# Designing a minibinder against a Methylococcus gamma-glutamylcyclotransferase

The target is a putative gamma-glutamylcyclotransferase from Methylococcus, possibly a single domain of the protein.

Target sequence: MRLSCFPRAKSRMDGLSHNFVFIRRTQLQTSLFAYGTLQLPEVMAAVTGRTFAAVPAWLFDHARYRLRHRIYPGLRRETGAVTAGTLFLGLDPQALARLDRFEDGFYTRTGVMVSTVELGCQPAQVYLIPPCSEHLLVYRGWSLDDFIRTHASAYVRRCRRQFR

The site consists mainly of strands and their adjoining loops. It presents the aromatic side chains W58 and F60, the smaller nonpolar P56, V82 and V117, an accessible stretch of backbone from G80 to G85, and the charged R64, E118 and D145.

Starting binder sequence: MSLKERIKKMGNDERSVREALESLLKMVEKRVGFKKLIKRIKDLRKNFRKKFRKSPEKVKEKLVGLIEEYREALKEKKRRKRRR

Modelled complex:
Amino acid sequence: MRLSCFPRAKSRMDGLSHNFVFIRRTQLQTSLFAYGTLQLPEVMAAVTGRTFAAVPAWLFDHARYRLRHRIYPGLRRETGAVTAGTLFLGLDPQALARLDRFEDGFYTRTGVMVSTVELGCQPAQVYLIPPCSEHLLVYRGWSLDDFIRTHASAYVRRCRRQFR
Amino acid sequence: MSLKERIKKMGNDERSVREALESLLKMVEKRVGFKKLIKRIKDLRKNFRKKFRKSPEKVKEKLVGLIEEYREALKEKKRRKRRR
Repeated sequence: MRLSCFPRAKSRMDGLSHNFVFIRRTQLQTSLFAYGTLQLPEVMAAVTGRTFAAVPAWLFDHARYRLRHRIYPGLRRETGAVTAGTLFLGLDPQALARLDRFEDGFYTRTGVMVSTVELGCQPAQVYLIPPCSEHLLVYRGWSLDDFIRTHASAYVRRCRRQFR
Repeated sequence: MSLKERIKKMGNDERSVREALESLLKMVEKRVGFKKLIKRIKDLRKNFRKKFRKSPEKVKEKLVGLIEEYREALKEKKRRKRRR
């Protein structure tokens, strides 16, 4: 088993990362902004096998909508909008890989900046509906509270079966 | 851009402003000792659609004030930690 055996740009670690630097080859860690079902710890754990520290966050200039024929939502860029969600911290590459397999292929994972009360502005990854897939959106809001009330128990069981 | 500035620049989208308000309420409800702030957030939520239609800017200003009050209260708690 190897934890992160590939040094990235050996000579560059000296120059670029200055003082990142010699924390050795620790695993890369990423933050994820979740705006849908992954905000439920049970869903995140079912998919990734792990628990992550989390804080509330807002993603500006993005809007969350229902998806056609799905019980989970999509997010698109939309100037002036805001989406509330959860910033998960410290995701390792394996967790991200499992999330990439979990998310339907019409999402694109991309970098954004989110806002938090406690941690200020933070970089994060988010799963978006790209413009070429916007036909999948139903322009009505999606609610986590409604999802919890009507779908969450069955959905968590489904996630657990899919990701042992 | 600061969180205050971002909230002020939100469009007049009632859904987004309501979402930010509901998120703040959930945040604060998880903490002990914020009963007065929780009450003020709930007061802003009451009749939210009517208030927002009357003046989106006033609702956004109140939301900013509530967020800053929360931030300052968190700073004060940090200052009072007995580790010193």

This helical, 84-residue minibinder met the site with helices 1, 2 and 5 and nearby loops. All structures and binding effects described here were computed, and none was measured. Each variant was made from, and compared with, the best design so far, called the reference. Mutations always refer to the binder.

## The charged rim and the strand backbone

The first variant combined R6F with K26M and ranked far worse than the starting design. Binder R6, in helix 1, had rested against target F60, while K26, in helix 2, had formed a salt bridge with target D145. Methionine cannot keep that charge pair, and phenylalanine replaces a flexible, charged side chain with a rigid ring. The variant had no reliable placement on the target, and either mutation could have been responsible.

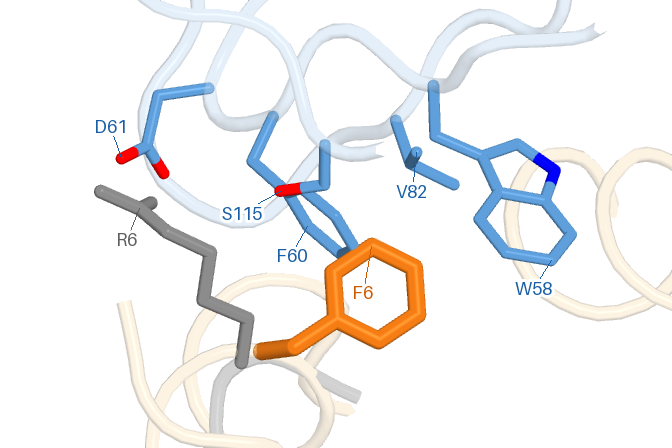
R6F laid onto the earlier design's pose near target W58, F60 and D61, with the old side chain gray, the new one orange and target residues blue. Each close-up shows one of several predicted models, with close polar atoms joined by dashes; the text goes by what most predictions agree on, which may be fewer bonds.

R31K was predicted to be neutral. At this loop position, lysine kept the salt bridge that arginine had made with target E118, suggesting that either positive side chain can serve. The reference kept R31.

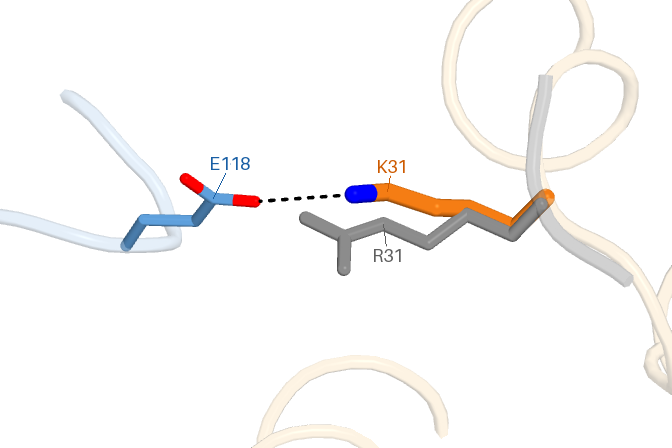
R31K beside target E118.

S23H together with K58A ranked better. Binder S23, in helix 2, had touched and hydrogen-bonded to target W58. Histidine reached further, packing against target P56, W58, A84 and G85 and hydrogen-bonding to the backbone of A57 and G85. A ring with polar nitrogens suits a spot where nonpolar surface adjoins exposed backbone. Binder position 58, in helix 5, had no lasting target contact as either residue, so H23 is the likelier source of the gain, although it was not tested alone. Both mutations entered the reference.

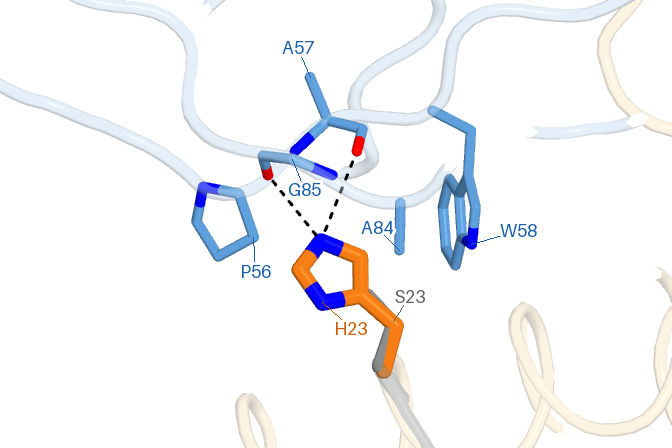
S23H among target P56, A57, W58, A84 and G85.

## The V117 loop and the aromatic patch

Pairing R31W with Y70W gave a much poorer predicted binder. Tryptophan at position 31 gave up the salt bridge and only grazed target E118. In helix 5, W70 still lay against target V117, as tyrosine had. The lost charge pair is a plausible cause, but the larger ring at position 70 may also have fitted poorly.

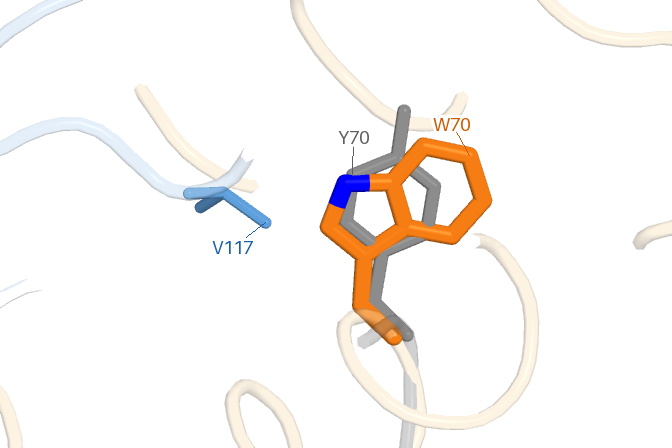
Y70W beside target V117, with the old binder laid onto the new pose.

The helix 2 mutations L24Q and M27L were together predicted to be strongly deleterious. Binder L24 had sat at the edge of target W58, and M27 had covered P56 and W58. The variant lacked a dependable pose. Glutamine may have disturbed nonpolar packing around position 24, or branched leucine may have fitted less well than methionine, but the two effects could not be separated.

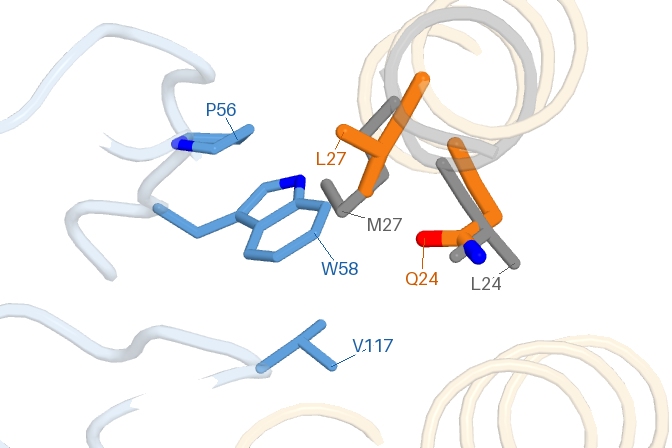
M27L and L24Q near target P56, W58 and V117.

G11S with Y70M also ranked far lower. In the loop after helix 1, S11 preserved glycine's backbone hydrogen bond with target G80 and added contact with that residue, while M70 stayed on target V117. However, binder R15 and S16 lost their hydrogen bonds to the backbone of target R64 and V82, respectively. Replacing glycine may have shifted the loop and the start of helix 2, though the loss of the tyrosine ring could equally have mattered.

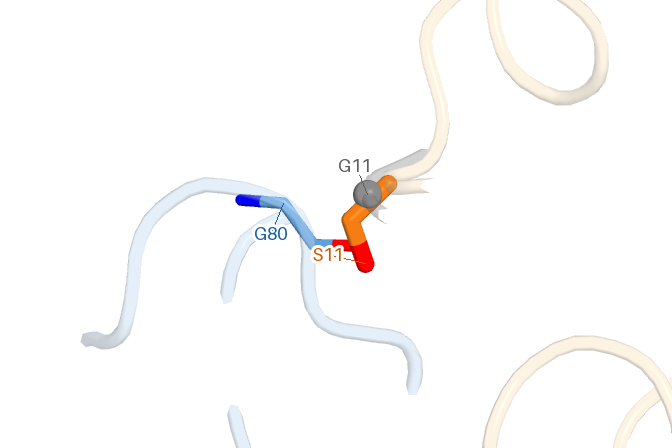
G11S beside target G80.

R6L alone produced a large predicted loss. Arginine had lain against target F60, and with leucine no convincing complex emerged. A nonpolar residue might seem a natural partner for phenylalanine, but arginine offers a longer reach and a flat, charged end that can interact with aromatic rings. Those features may be what leucine lacked, and losing them might also account for the earlier result with R6F and K26M.

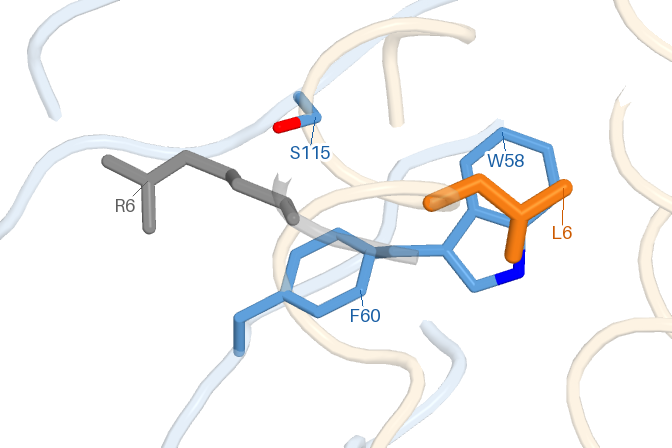
R6L laid onto the earlier design's pose near target W58, F60 and S115.

L24F ranked worse. Phenylalanine turned leucine's marginal contact with target W58 into real packing, and binder M27 regained a contact with target V117, but binder I67 came away from W58. The ring may have competed with I67 for the same space, so that closer contact at one position came at a neighbor's expense.

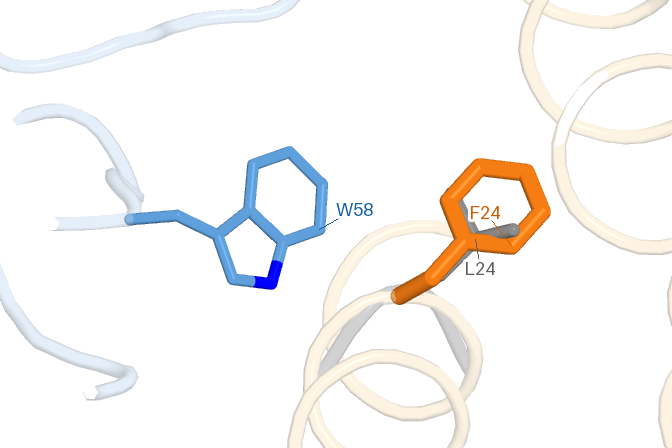
L24F beside target W58.

The helix 5 mutation I67M ranked far worse. Methionine packed against target W58 as isoleucine had, and binder M27 again reached V117, while binder R15 lost its hydrogen bond to the backbone of target R64. These modest changes do not readily explain so large a drop. Isoleucine's stiffer, branched shape may help hold the binder's helices in position.

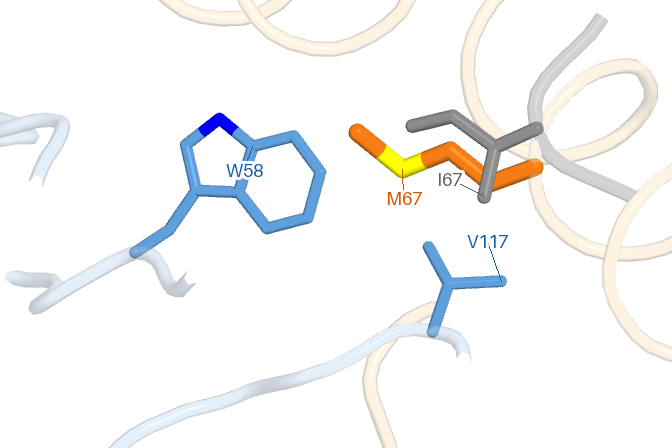
I67M near target W58 and V117.

## Helix 2 along the strands

Reverting position 23 with H23S, alongside M27N, was a large predicted loss. Serine only brushed target W58 and A84, and histidine's hydrogen bonds to the backbone of A57 and G85 disappeared. Asparagine at position 27 kept methionine's contact with target P56 but not with W58. The result fits an important role for H23, although both side chains were shortened at once.

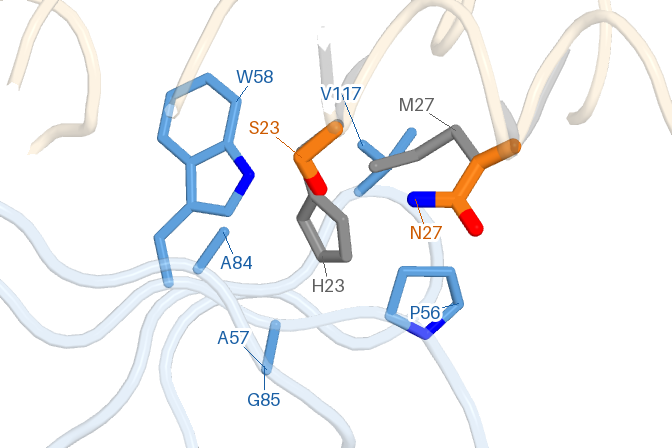
H23S and M27N near target P56, A57, W58, A84 and G85.

E19Q made a poorer predicted binder. Binder E19 had formed a salt bridge with target R64, packed against A84 and hydrogen-bonded to its backbone. Glutamine, similar in size but uncharged, made only glancing contact with this area. The negative charge therefore appears to hold the side chain where it can also engage the strand.

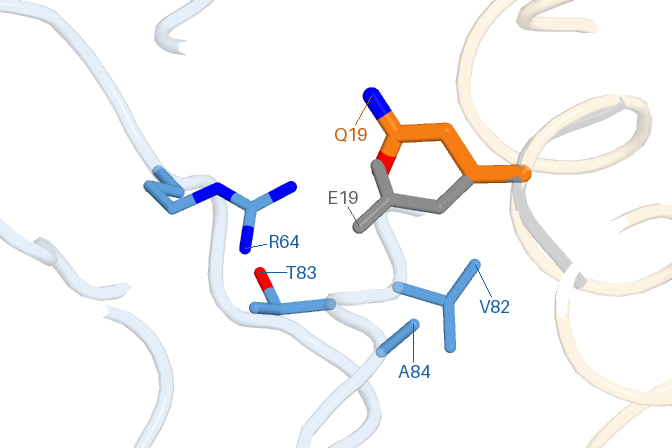
E19Q near target R64, V82, T83 and A84.

With A20W, the design ranked far lower. Binder A20 had sat against target W58, and the tryptophan variant could not be placed on the target with confidence. The bulky double ring probably exceeded the room between helix 2 and the target surface.

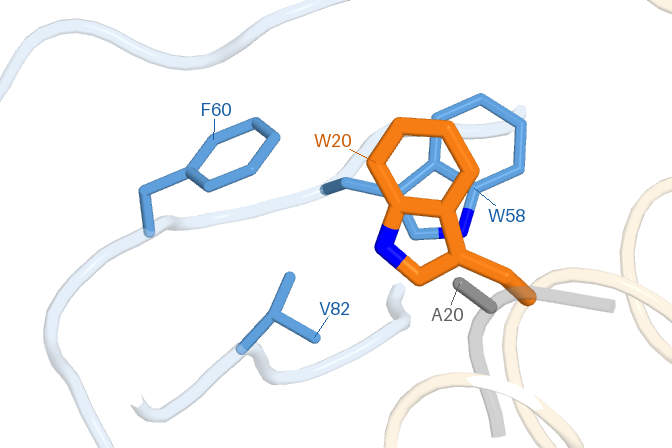
A20W near target W58, F60 and V82.

## Helix 1 and its loop at F60

M10S was predicted to be strongly deleterious. From the loop after helix 1, binder M10 had spanned target F60 and V82. Serine is too short and polar to cover that surface in the same way, and the variant had no well-defined pose. This reference seemed to depend on the methionine, either for target contact or for the shape of the loop.

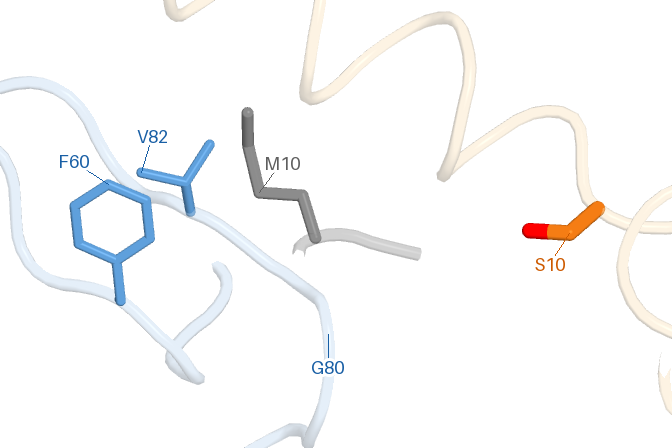
M10S laid onto the earlier design's pose near target F60, G80 and V82.

Combining R6L with M10H likewise ranked far worse. Both original side chains had packed against target F60, with M10 also touching V82, and again no reliable pose was found. Because R6L had done comparable harm alone, this variant said little about histidine at position 10.

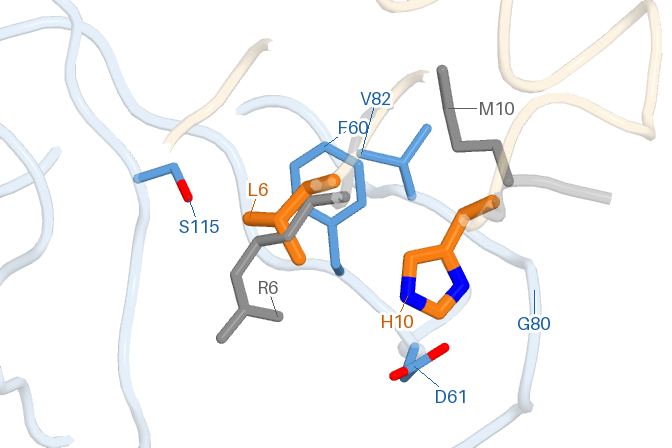
M10H and R6L near target F60, D61, G80 and V82.

## The surface around P56, W58 and V117

M27Q with D43K ranked higher. Glutamine kept methionine's contact with target P56 but left W58, while position 43, in helix 3, had no persistent target contact before or after. Elsewhere, binder K78 gained a salt bridge with target E118, and binder I67 and L74 lost contact with W58 and E118, respectively. The new charge pair may have helped, or the charge reversal at position 43 may have acted indirectly. Neither mutation could be credited alone, and both were carried forward.

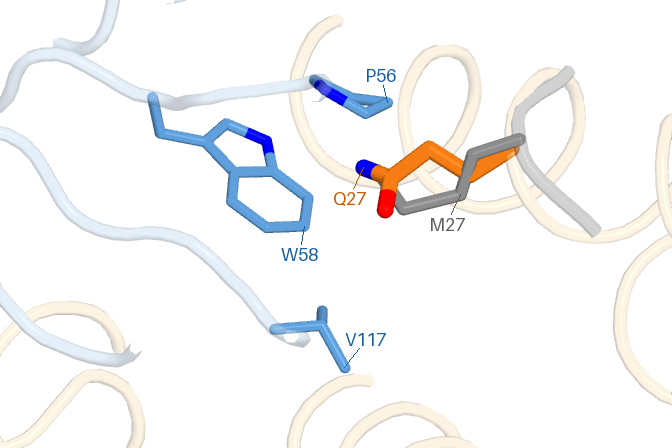
M27Q near target P56, W58 and V117.

A20I was a predicted gain. In this reference, alanine made only faint contact with target W58 and V82, whereas isoleucine packed against W58, F60 and V82. Binder L24 also settled onto W58, and S16 gained packing with target V82 and a hydrogen bond to the backbone of G80. Binder I7 and M10 withdrew from F60, and M10 from V82, so I20 appeared to take over part of their role. Taken with A20W, this suggests a hollow that alanine underfills and tryptophan overfills. I20 joined the reference.

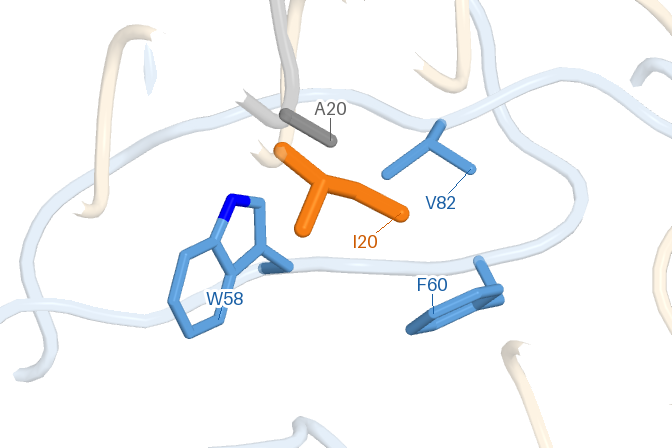
A20I among target W58, F60 and V82.

Y70I gave a far poorer predicted binder. Isoleucine still touched target V117, but binder S16 lost its hydrogen bond to target G80, and binder I7 and M10 returned to their earlier contacts. These distant changes hint at a shift of the whole binder, without clearly explaining the size of the loss. Tyrosine's particular shape or hydroxyl group may matter, which would also fit the paired variants containing Y70W and Y70M.

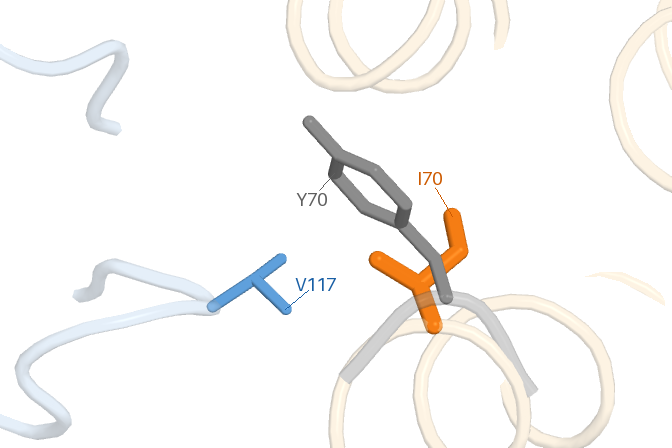
Y70I beside target V117.

S16L with Q27W ranked about the same as the reference. Leucine kept serine's packing against target A81 and V82 but could not make its hydrogen bonds to the backbone of G80 and V82. Tryptophan extended the contact at position 27 from target P56 to A54, V55 and T86, and binder R6 gained a salt bridge with target D61. Meanwhile, binder H23 lost its contact with P56 and its hydrogen bond to A57, and L24 left W58. Added packing may have offset the lost hydrogen bonds. Neither mutation was kept.

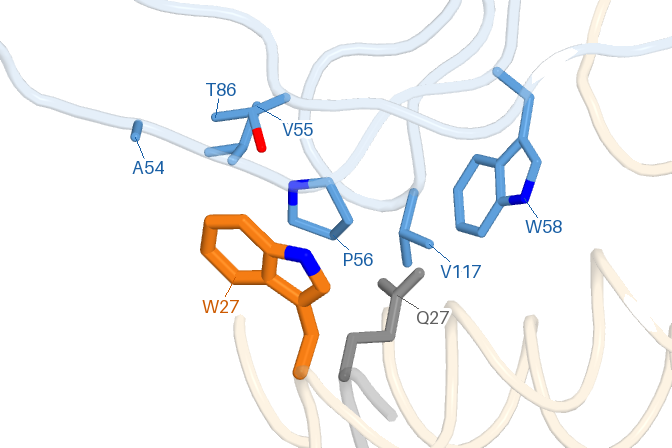
Q27W near target A54, V55, P56, W58 and T86.

## The interface as a whole

The best design carried A20I, S23H, M27Q, D43K and K58A. It ranked far better than the starting design, and its interface was predicted with confidence.

Final binder sequence: MSLKERIKKMGNDERSVREILEHLLKQVEKRVGFKKLIKRIKKLRKNFRKKFRKSPEAVKEKLVGLIEEYREALKEKKRRKRRR

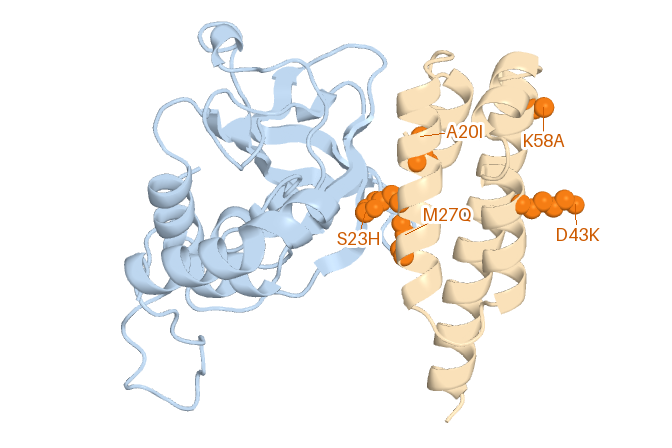
The final complex, with the target pale blue, the binder pale orange and side chains that differ from the start as orange spheres.

The predictions favor a binder whose helix 2 carries most of the interface. Position 20 did best with a medium-sized, branched nonpolar side chain against target W58, F60 and V82. Position 19 preferred a negative charge facing target R64. Histidine at position 23 appears well suited to packing against target P56 and W58 while hydrogen-bonding to the backbone of A57 and G85. Binder S16 adds backbone hydrogen bonds, though these seemed replaceable in one paired variant, and position 27 accommodated methionine, glutamine or tryptophan beside target P56.

Around this center, the predictions favor keeping binder R6 against target F60 and Y70 against V117. Binder M10 and I67 are also worth retaining: replacing either was costly in an earlier reference, even though neither kept steady target contact in the final design. Arginine or lysine at position 31 can pair with target E118. Binder K26 kept its salt bridge with target D145, but its value was never tested separately.

The changes to avoid are oversized rings at positions 20 and 24, neutralizing E19, shrinking M10 to serine, and swapping R6 or Y70 for a simple aliphatic side chain. Across these predictions, fitting the space beside target W58 and preserving the surrounding polar interactions counted for more than adding bulk or nonpolar surface.